Q: The target is Protein C10 from Diptera: MVCYFSPAIDSAIVVIASSSRIPVCSLPRPLDAVTMSYLSNFNNENAKQILMDIIRCVNQPDNSKKLSEAKASAGKEMMLMMQHVFPLVMQLQLEVIKSHGFPGNREGLVQFSQLIREMERDDMEIARLRSQIRAIYLPPIAINTTNDILI

The starting minibinder is: SSPATEQRVRNIMEYVVFALKLVGVKKAEVRRNSRRALRRALRLVPDHPELRRHIRALLRYIDANA

Structure prediction before any mutation:
């Protein structure tokens, strides 16, 4: 099966997992029954709600204005998008996942991202919602494919 | 290059940005894995100047923070 993620993407995700300690995955004898119970009950509907809440948060007028201003400043430049747009999207994601019980920090965002990656393999709506969020902080994907679209 | 291949390259760039910003460019493993992924991405889109420009910008960032 051709995975939507390349081996190189998998390597980047492994680096993320190696650099943050996710309680469920790396504990040889985890005693945190609350953490284990929460993760065992996390399902696709929970994931969709969180992703939709992130999109709703991005679309709130004050947030949408800040993102639009940052995007205008960044133009189509990858480095400027990484420096000025990605941190705003990251902050909004952290706030939403915190309200849903994840740690409101980098480790929590990594944990959430790993769960979503596992789920999106078998759930096209999760994949669609995540793609919408990712598109916010990357230069437009269709820069050269626009030629094909315009034909 | 095909639209599917170009989307794969954009996904690679996204995860490299994620690794550099969340895990940290100062970690040698992050830089090593990111460079490897980006150089592979260059080979996937030899005929796409704008994607290649973005990939090279990320490589320059990694080198500047090595």
């Amino acid at each position: 099966m051709v995975c939507y993620f390349s081996p190189a993407i998998d390597s980047a995700i492994v680096v993320i997992a190696s650099s943050s300690r996710i309680p469920v995955c790396s504990l040889p004898r985890p005693l945190d029954a609350v953490t284990m119970s929460y993760l065992s009950n996390f399902n696709n509907e929970n994931a969709k709600q969180i992703l939709m809440d992130i999109i709703r948060c991005v679309n709130q007028p004050d947030n949408s204005k800040k993102l639009s201003e940052a995007k205008a400043s960044a133009g189509k430049e990858m480095m400027l998008m990484m420096q000025h747009v990605f941190p705003l999207v990251m902050q909004l994601q952290l706030e939403v996942i915190k309200s849903h019980g994840f740690p409101g920090n980098r480790e929590g965002l990594v944990q959430f991202s790993q769960l979503i990656r596992e789920m999106e393999r078998d759930d096209m709506e999760i994949a669609r919602l995540r793609s919408q969020i990712r598109a916010i902080y990357l230069p437009p994907i269709a820069i050269n494919t626009t030629n094909d679209i315009l034909i | 290059s095909s639209p599917a291949t170009e989307q794969r390259v954009r996904n690679i760039m996204e995860y490299v940005v994620f690794a550099l910003k969340l895990v940290g460019v100062k970690k040698a493993e992050v830089r090593r894995n990111s460079r490897r992924a980006l150089r592979r991405a260059l080979r996937l889109v030899p005929d796409h100047p704008e994607l290649r420009r973005h990939i090279r910008a990320l490589l320059r960032y990694i080198d500047a923070n090595a």

A: All structures and binding changes discussed here are computed predictions, not laboratory measurements.

Q: How does the binder edit Y15D fare?

A: Y15, in helix 1, has no contacts to compare, because the starting design cannot be placed reliably. The mutant far outperforms it in silico and becomes the parent, the design that further edits build on. D15 forms salt bridges with target R117 and R134, suggesting that a small acid anchors the helix against this positive patch.

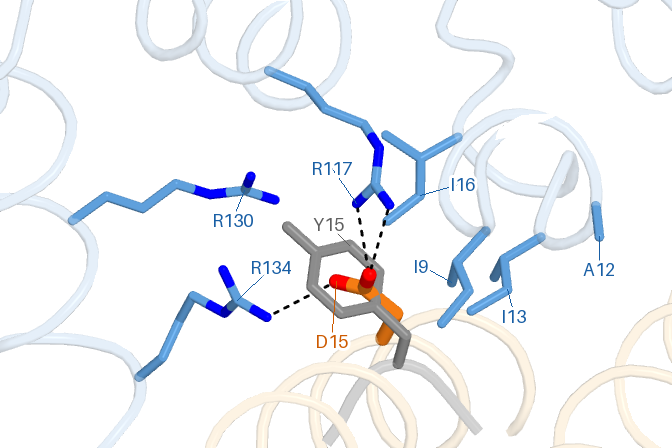
Y15D, with the old side chain gray, the new one orange and target residues, including R117, R130 and R134, blue. Dashes in these pictures mark polar contacts in a single prediction; only those that persist from model to model count as bonds in the text.

Q: What about L58Y, in helix 3?

A: L58 rests against target M78. This mutant underperforms the parent. Tyrosine reaches both M78 and M82, but the binder shifts and loses contacts with target L109 and I141. The larger ring probably disturbs the fit elsewhere.

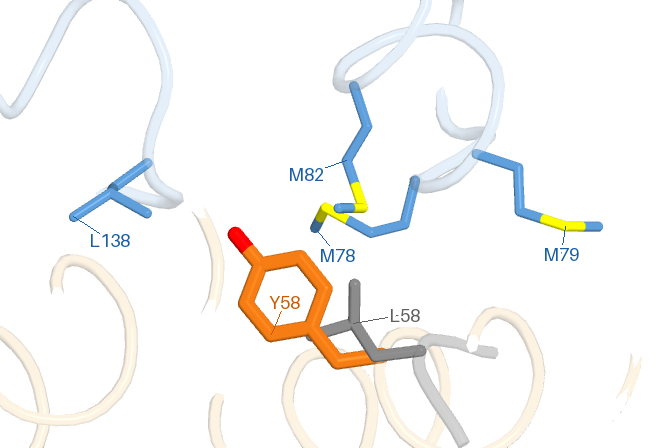
L58Y beside target M78, M79, M82 and L138.

Q: And L44F, in helix 2?

A: L44 makes no consistent contact with the target. The mutant outperforms the parent, so F44 is kept. It has no stable contact either, but the pose adjusts and binder D15 adds a salt bridge with target R130. The benefit is presumably indirect.

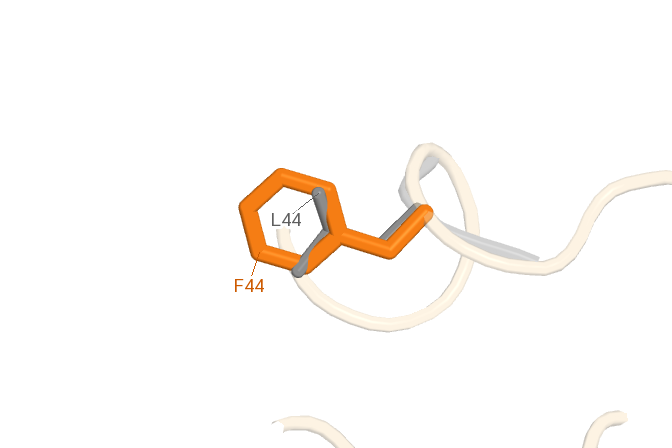
L44F, with the old binder overlaid on the new pose and no target residue near enough to draw.

Q: What happens with D15L and K27M together?

A: D15 pairs with target R117, R130 and R134, while loop residue K27 has no regular partner. The double mutant underperforms by a wide margin and has no dependable pose. Losing the salt bridges is the likely cause, though this pair alone cannot separate the edits.

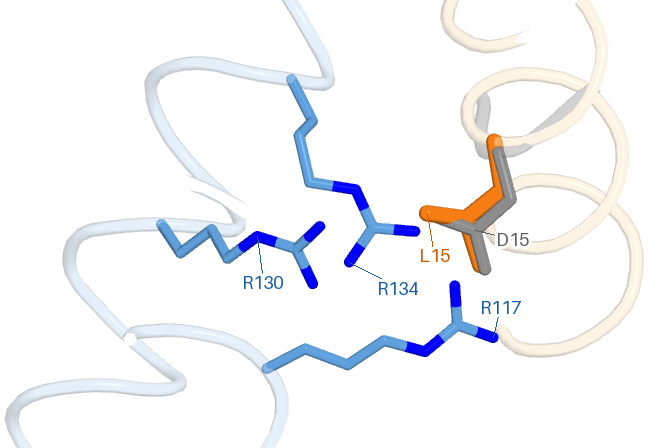
D15L overlaid on the parent's pose, near target R117, R130 and R134.

Q: What does R10E do?

A: R10, in helix 1, lies against target I141. The charge reversal underperforms in silico. E10 keeps that contact and pairs with target R134, but binder D15 loses its bridge to R130. The added acid may draw the helix into a less favorable position.

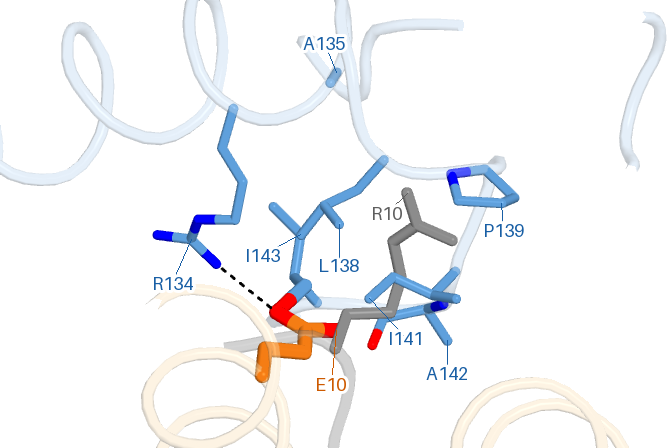
R10E with target residues including R134, L138 and I141.

Q: And E14R, a turn further along?

A: E14 packs against target R134 and L138, forms a salt bridge with R134 and makes a backbone hydrogen bond to Y137. The mutant underperforms badly, and its placement becomes uncertain. A long, positive side chain is probably repelled by the target's arginines.

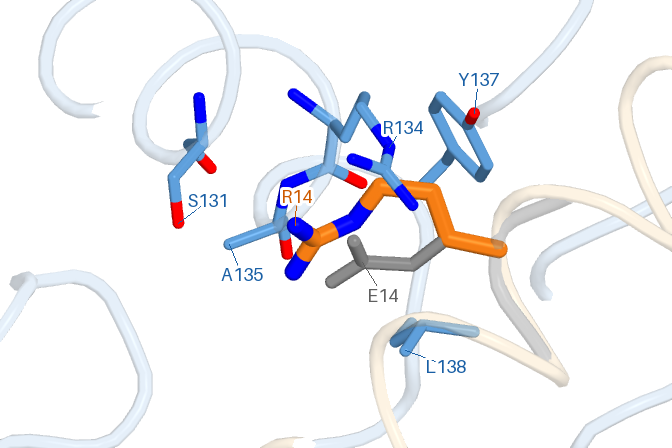
E14R superimposed on the parent's pose, by target R134, Y137 and L138.

Q: How about E6N?

A: E6, early in helix 1, has no lasting target contact. The result is about level with the parent, which stays. N6 and binder R10 both meet target I143, apparently to little effect.

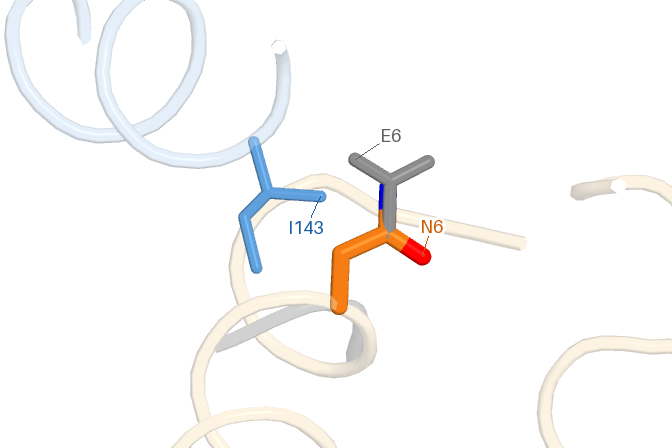
E6N near target I143, with the old binder overlaid on the new pose.

Q: What comes of F18L?

A: F18, in helix 1, sits against target L109, V110 and S113. In silico, the mutant underperforms. The pose changes, and leucine contacts target I16 and F86 instead. The broad aromatic ring seems to fill the original site better.

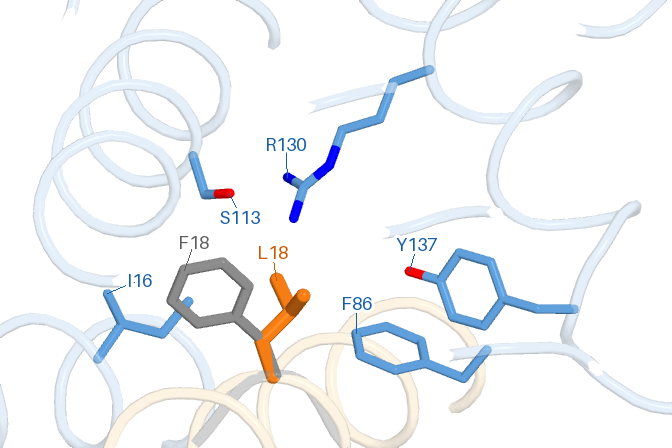
F18L near target I16, F86 and S113, with the old binder fitted to the new pose.

Q: Back at position 6, what about E6Y?

A: Again the edit replaces a glutamate with no regular partner. Performance is essentially unchanged, and the edit is dropped. Tyrosine only grazes target I143, and binder H48 gains a hydrogen bond to the backbone of target A142. These peripheral contacts appear to add little.

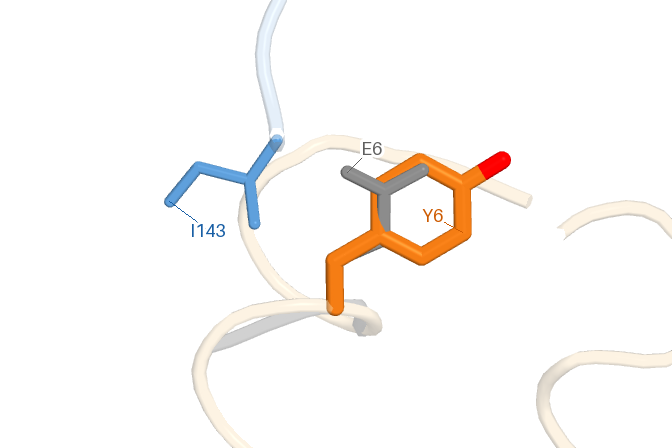
E6Y beside target I143, with the old binder superimposed on the new pose.

Q: And D15L alone?

A: It replaces the aspartate that bridges to target R117, R130 and R134. The mutant falls far below the parent and cannot be placed with confidence, so this loss does not require K27M. Leucine is not much larger than aspartate, which points to the lost charge and polarity.

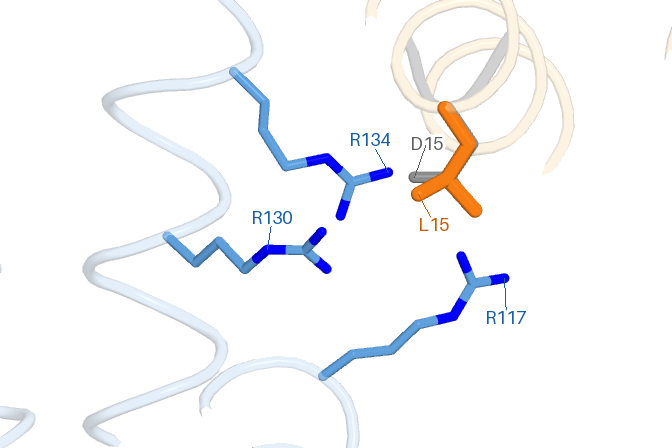
D15L set on the parent's pose, among target R117, R130 and R134.

Q: How do A57L and Y61I do together?

A: In helix 3, A57 brushes target M78 and M79, and Y61 packs against M79 and M82. The pair underperforms severely, leaving no reliable pose. Leucine may crowd the methionines, or isoleucine may cover them less well than a ring, but neither edit is isolated.

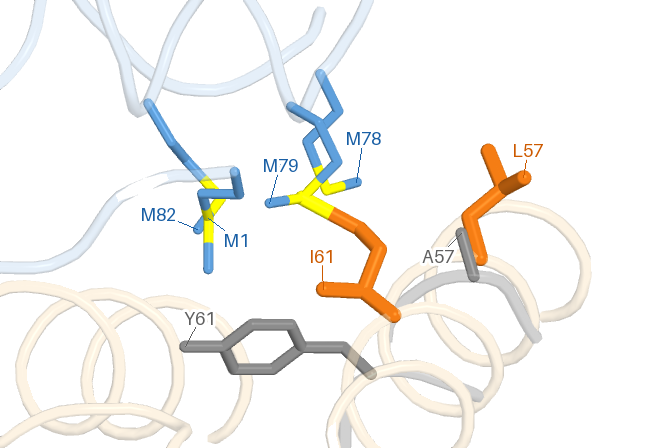
A57L and Y61I with target M1, M78, M79 and M82.

Q: What about V23I?

A: V23, in helix 1, lightly touches target R106 and V110. The mutant roughly matches the parent and is not carried forward. Isoleucine meets target I16 in a shifted pose, perhaps trading one modest contact for another.

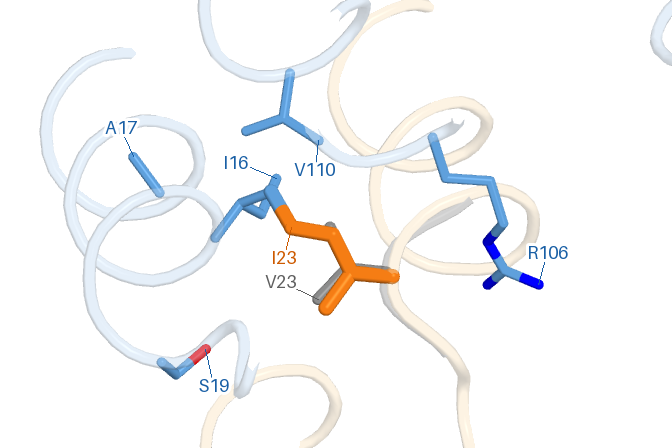
V23I near target I16, R106 and V110, with the old binder overlaid on the new pose.

Q: And L22D, next door?

A: L22 nestles among target M90, R106, L109 and V110. This mutant greatly underperforms in silico. Aspartate forms a salt bridge with R106 but loses the other neighbors, and polar contacts rearrange across the interface. A charge pair probably cannot repay the lost hydrophobic packing.

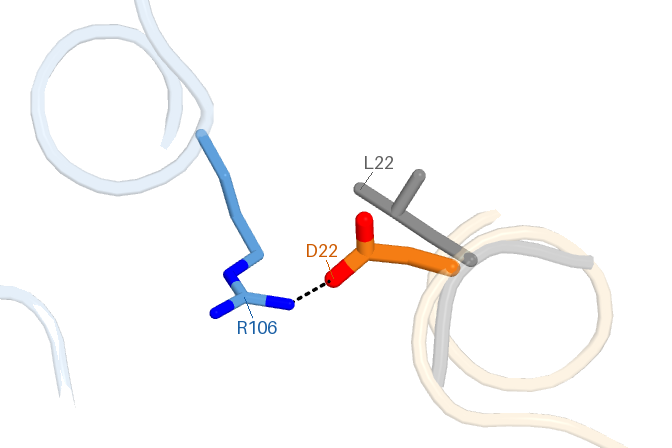
L22D by target R106, with the old binder fitted to the new pose.

Q: What do E29R and Y61A give?

A: E29, in helix 2, has no stable contact, while Y61 covers target M79 and M82. Together the edits underperform heavily. R29 finds no partner, and A61 retains only M79. Removing the ring is the likelier cause, although E29R cannot be excluded.

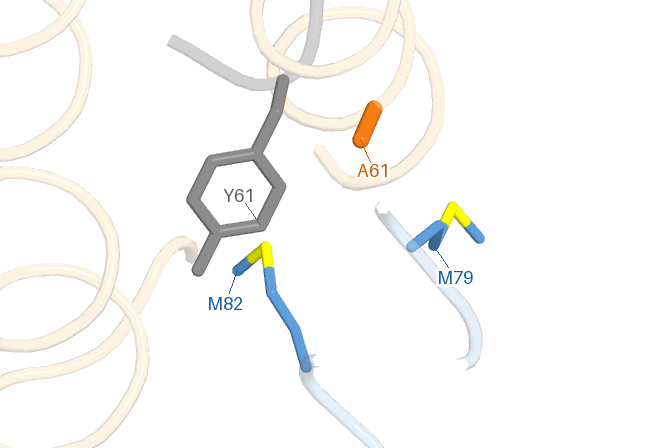
Y61A facing target M79 and M82.

Q: How about E6I with L22V?

A: E6 lacks a regular partner, and L22 contacts target M90, R106, L109 and V110. The mutant outperforms the parent by a wide margin in silico, and both edits are kept. I6 packs against target I143, and V22 against F86, R106 and L109. Isoleucine may add useful hydrophobic contact, and the shorter valine may seat the helix better, but the credit cannot be divided.

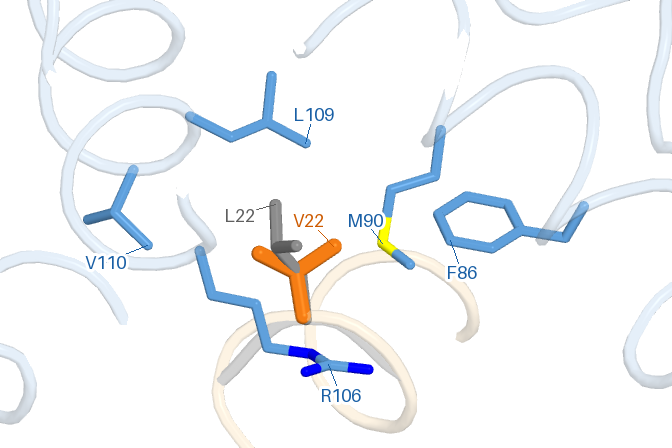
L22V among target F86, M90, R106 and L109, with the old binder overlaid on the new pose.

Q: What does D15Y do in this parent?

A: Here D15 forms a salt bridge with target R134. Restoring tyrosine underperforms. It packs against target I13 and R134 and hydrogen-bonds to E120, while binder E14 loses its contact with target L138. The new interactions seem to compensate only partly for the missing charge.

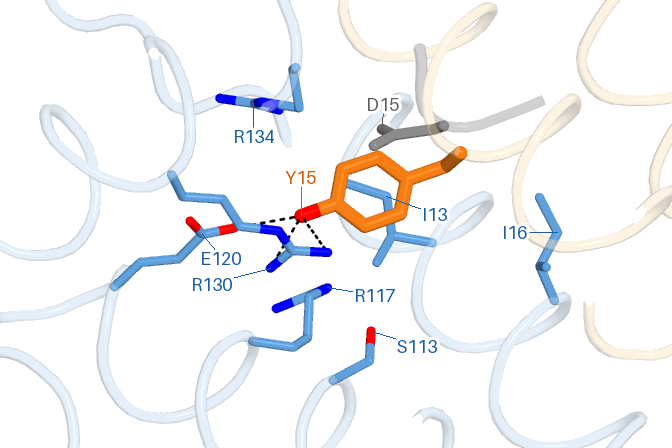
D15Y with target residues including I13, E120 and R134.

Q: And E14G?

A: E14 lies against target R134, Y137 and L138, with a salt bridge to R134 and a backbone hydrogen bond to Y137. The mutant outperforms the parent and replaces it. Glycine keeps the backbone bond, and binder N11 trades a backbone bond with target R134 for side-chain bonds to S131 and R134. Although glycine usually destabilizes helices, here it may allow a closer fit. This also suggests that E14R suffers more from the added arginine than from the lost acid.

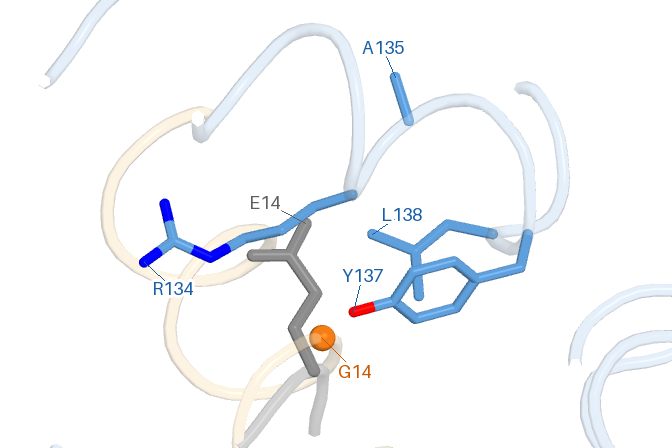
E14G beside target R134, A135, Y137 and L138.

Q: What happens with K21Q?

A: K21, in helix 1, rests on target M82 and F86 and makes a backbone hydrogen bond to R106. The two designs perform about equally, so the parent stays. Glutamine preserves the packing and hydrogen-bonds to the backbone of M82, implying that the positive charge is dispensable.

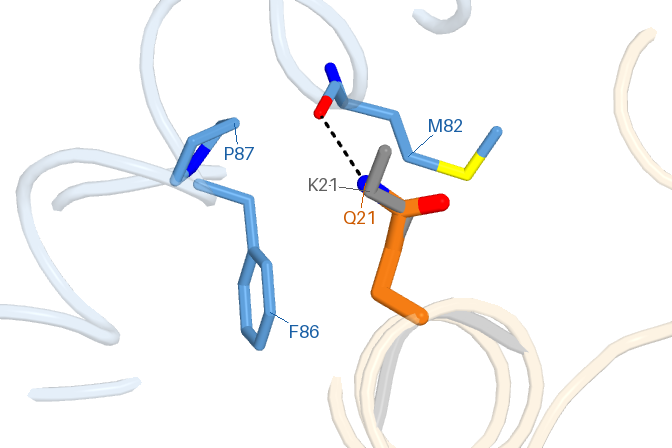
K21Q near target M82, F86 and P87, with the old binder superimposed on the new pose.

Q: Which design ranks highest overall?

A: The one carrying E6I, E14G, Y15D, L22V and L44F, which far outperforms the start in silico and has a confidently predicted interface: SSPATIQRVRNIMGDVVFALKVVGVKKAEVRRNSRRALRRALRFVPDHPELRRHIRALLRYIDANA

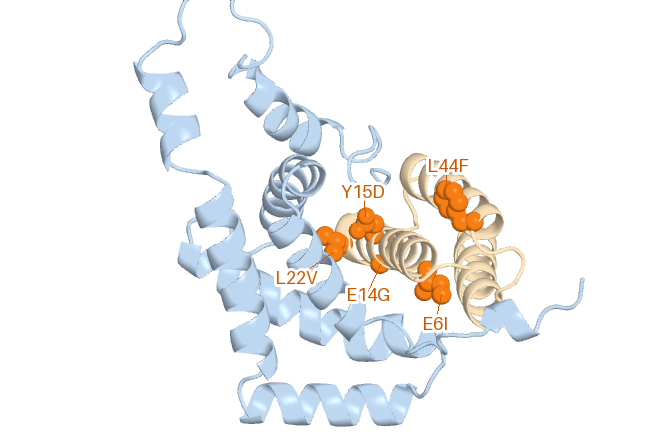
The whole final complex, with the target pale blue, the binder pale orange and side chains that differ from the start as orange spheres.

Q: What does this target want from a binder?

A: The predictions favor an interface carried by helices 1 and 3. On helix 1, they favor aspartate at 15, facing target R130 and R134, with N11 supplying hydrogen bonds and glycine at 14 leaving room near target Y137. Hydrophobic packing flanks these positions: binder R10 and M13 meet target L138, V17 and K21 meet M82 and F86, aromatic F18 covers L109 and V110, and compact V22 sits by F86 and M90. The support for valine is shared with isoleucine at 6.

On helix 3, they favor keeping small A57, aliphatic L58 and aromatic Y61 against the target's patch of M78, M79 and M82, though the evidence for 57 and 61 comes from paired edits. Binder R53 adds a salt bridge with target E77, and F44 in helix 2 seems to help indirectly.

Predicted binding suffers with leucine or tyrosine at 15, arginine at 14, an acid at 10 or 22, leucine at 18 or tyrosine at 58. Several of these make new contacts, so each gain needs weighing against what the rest of the interface loses.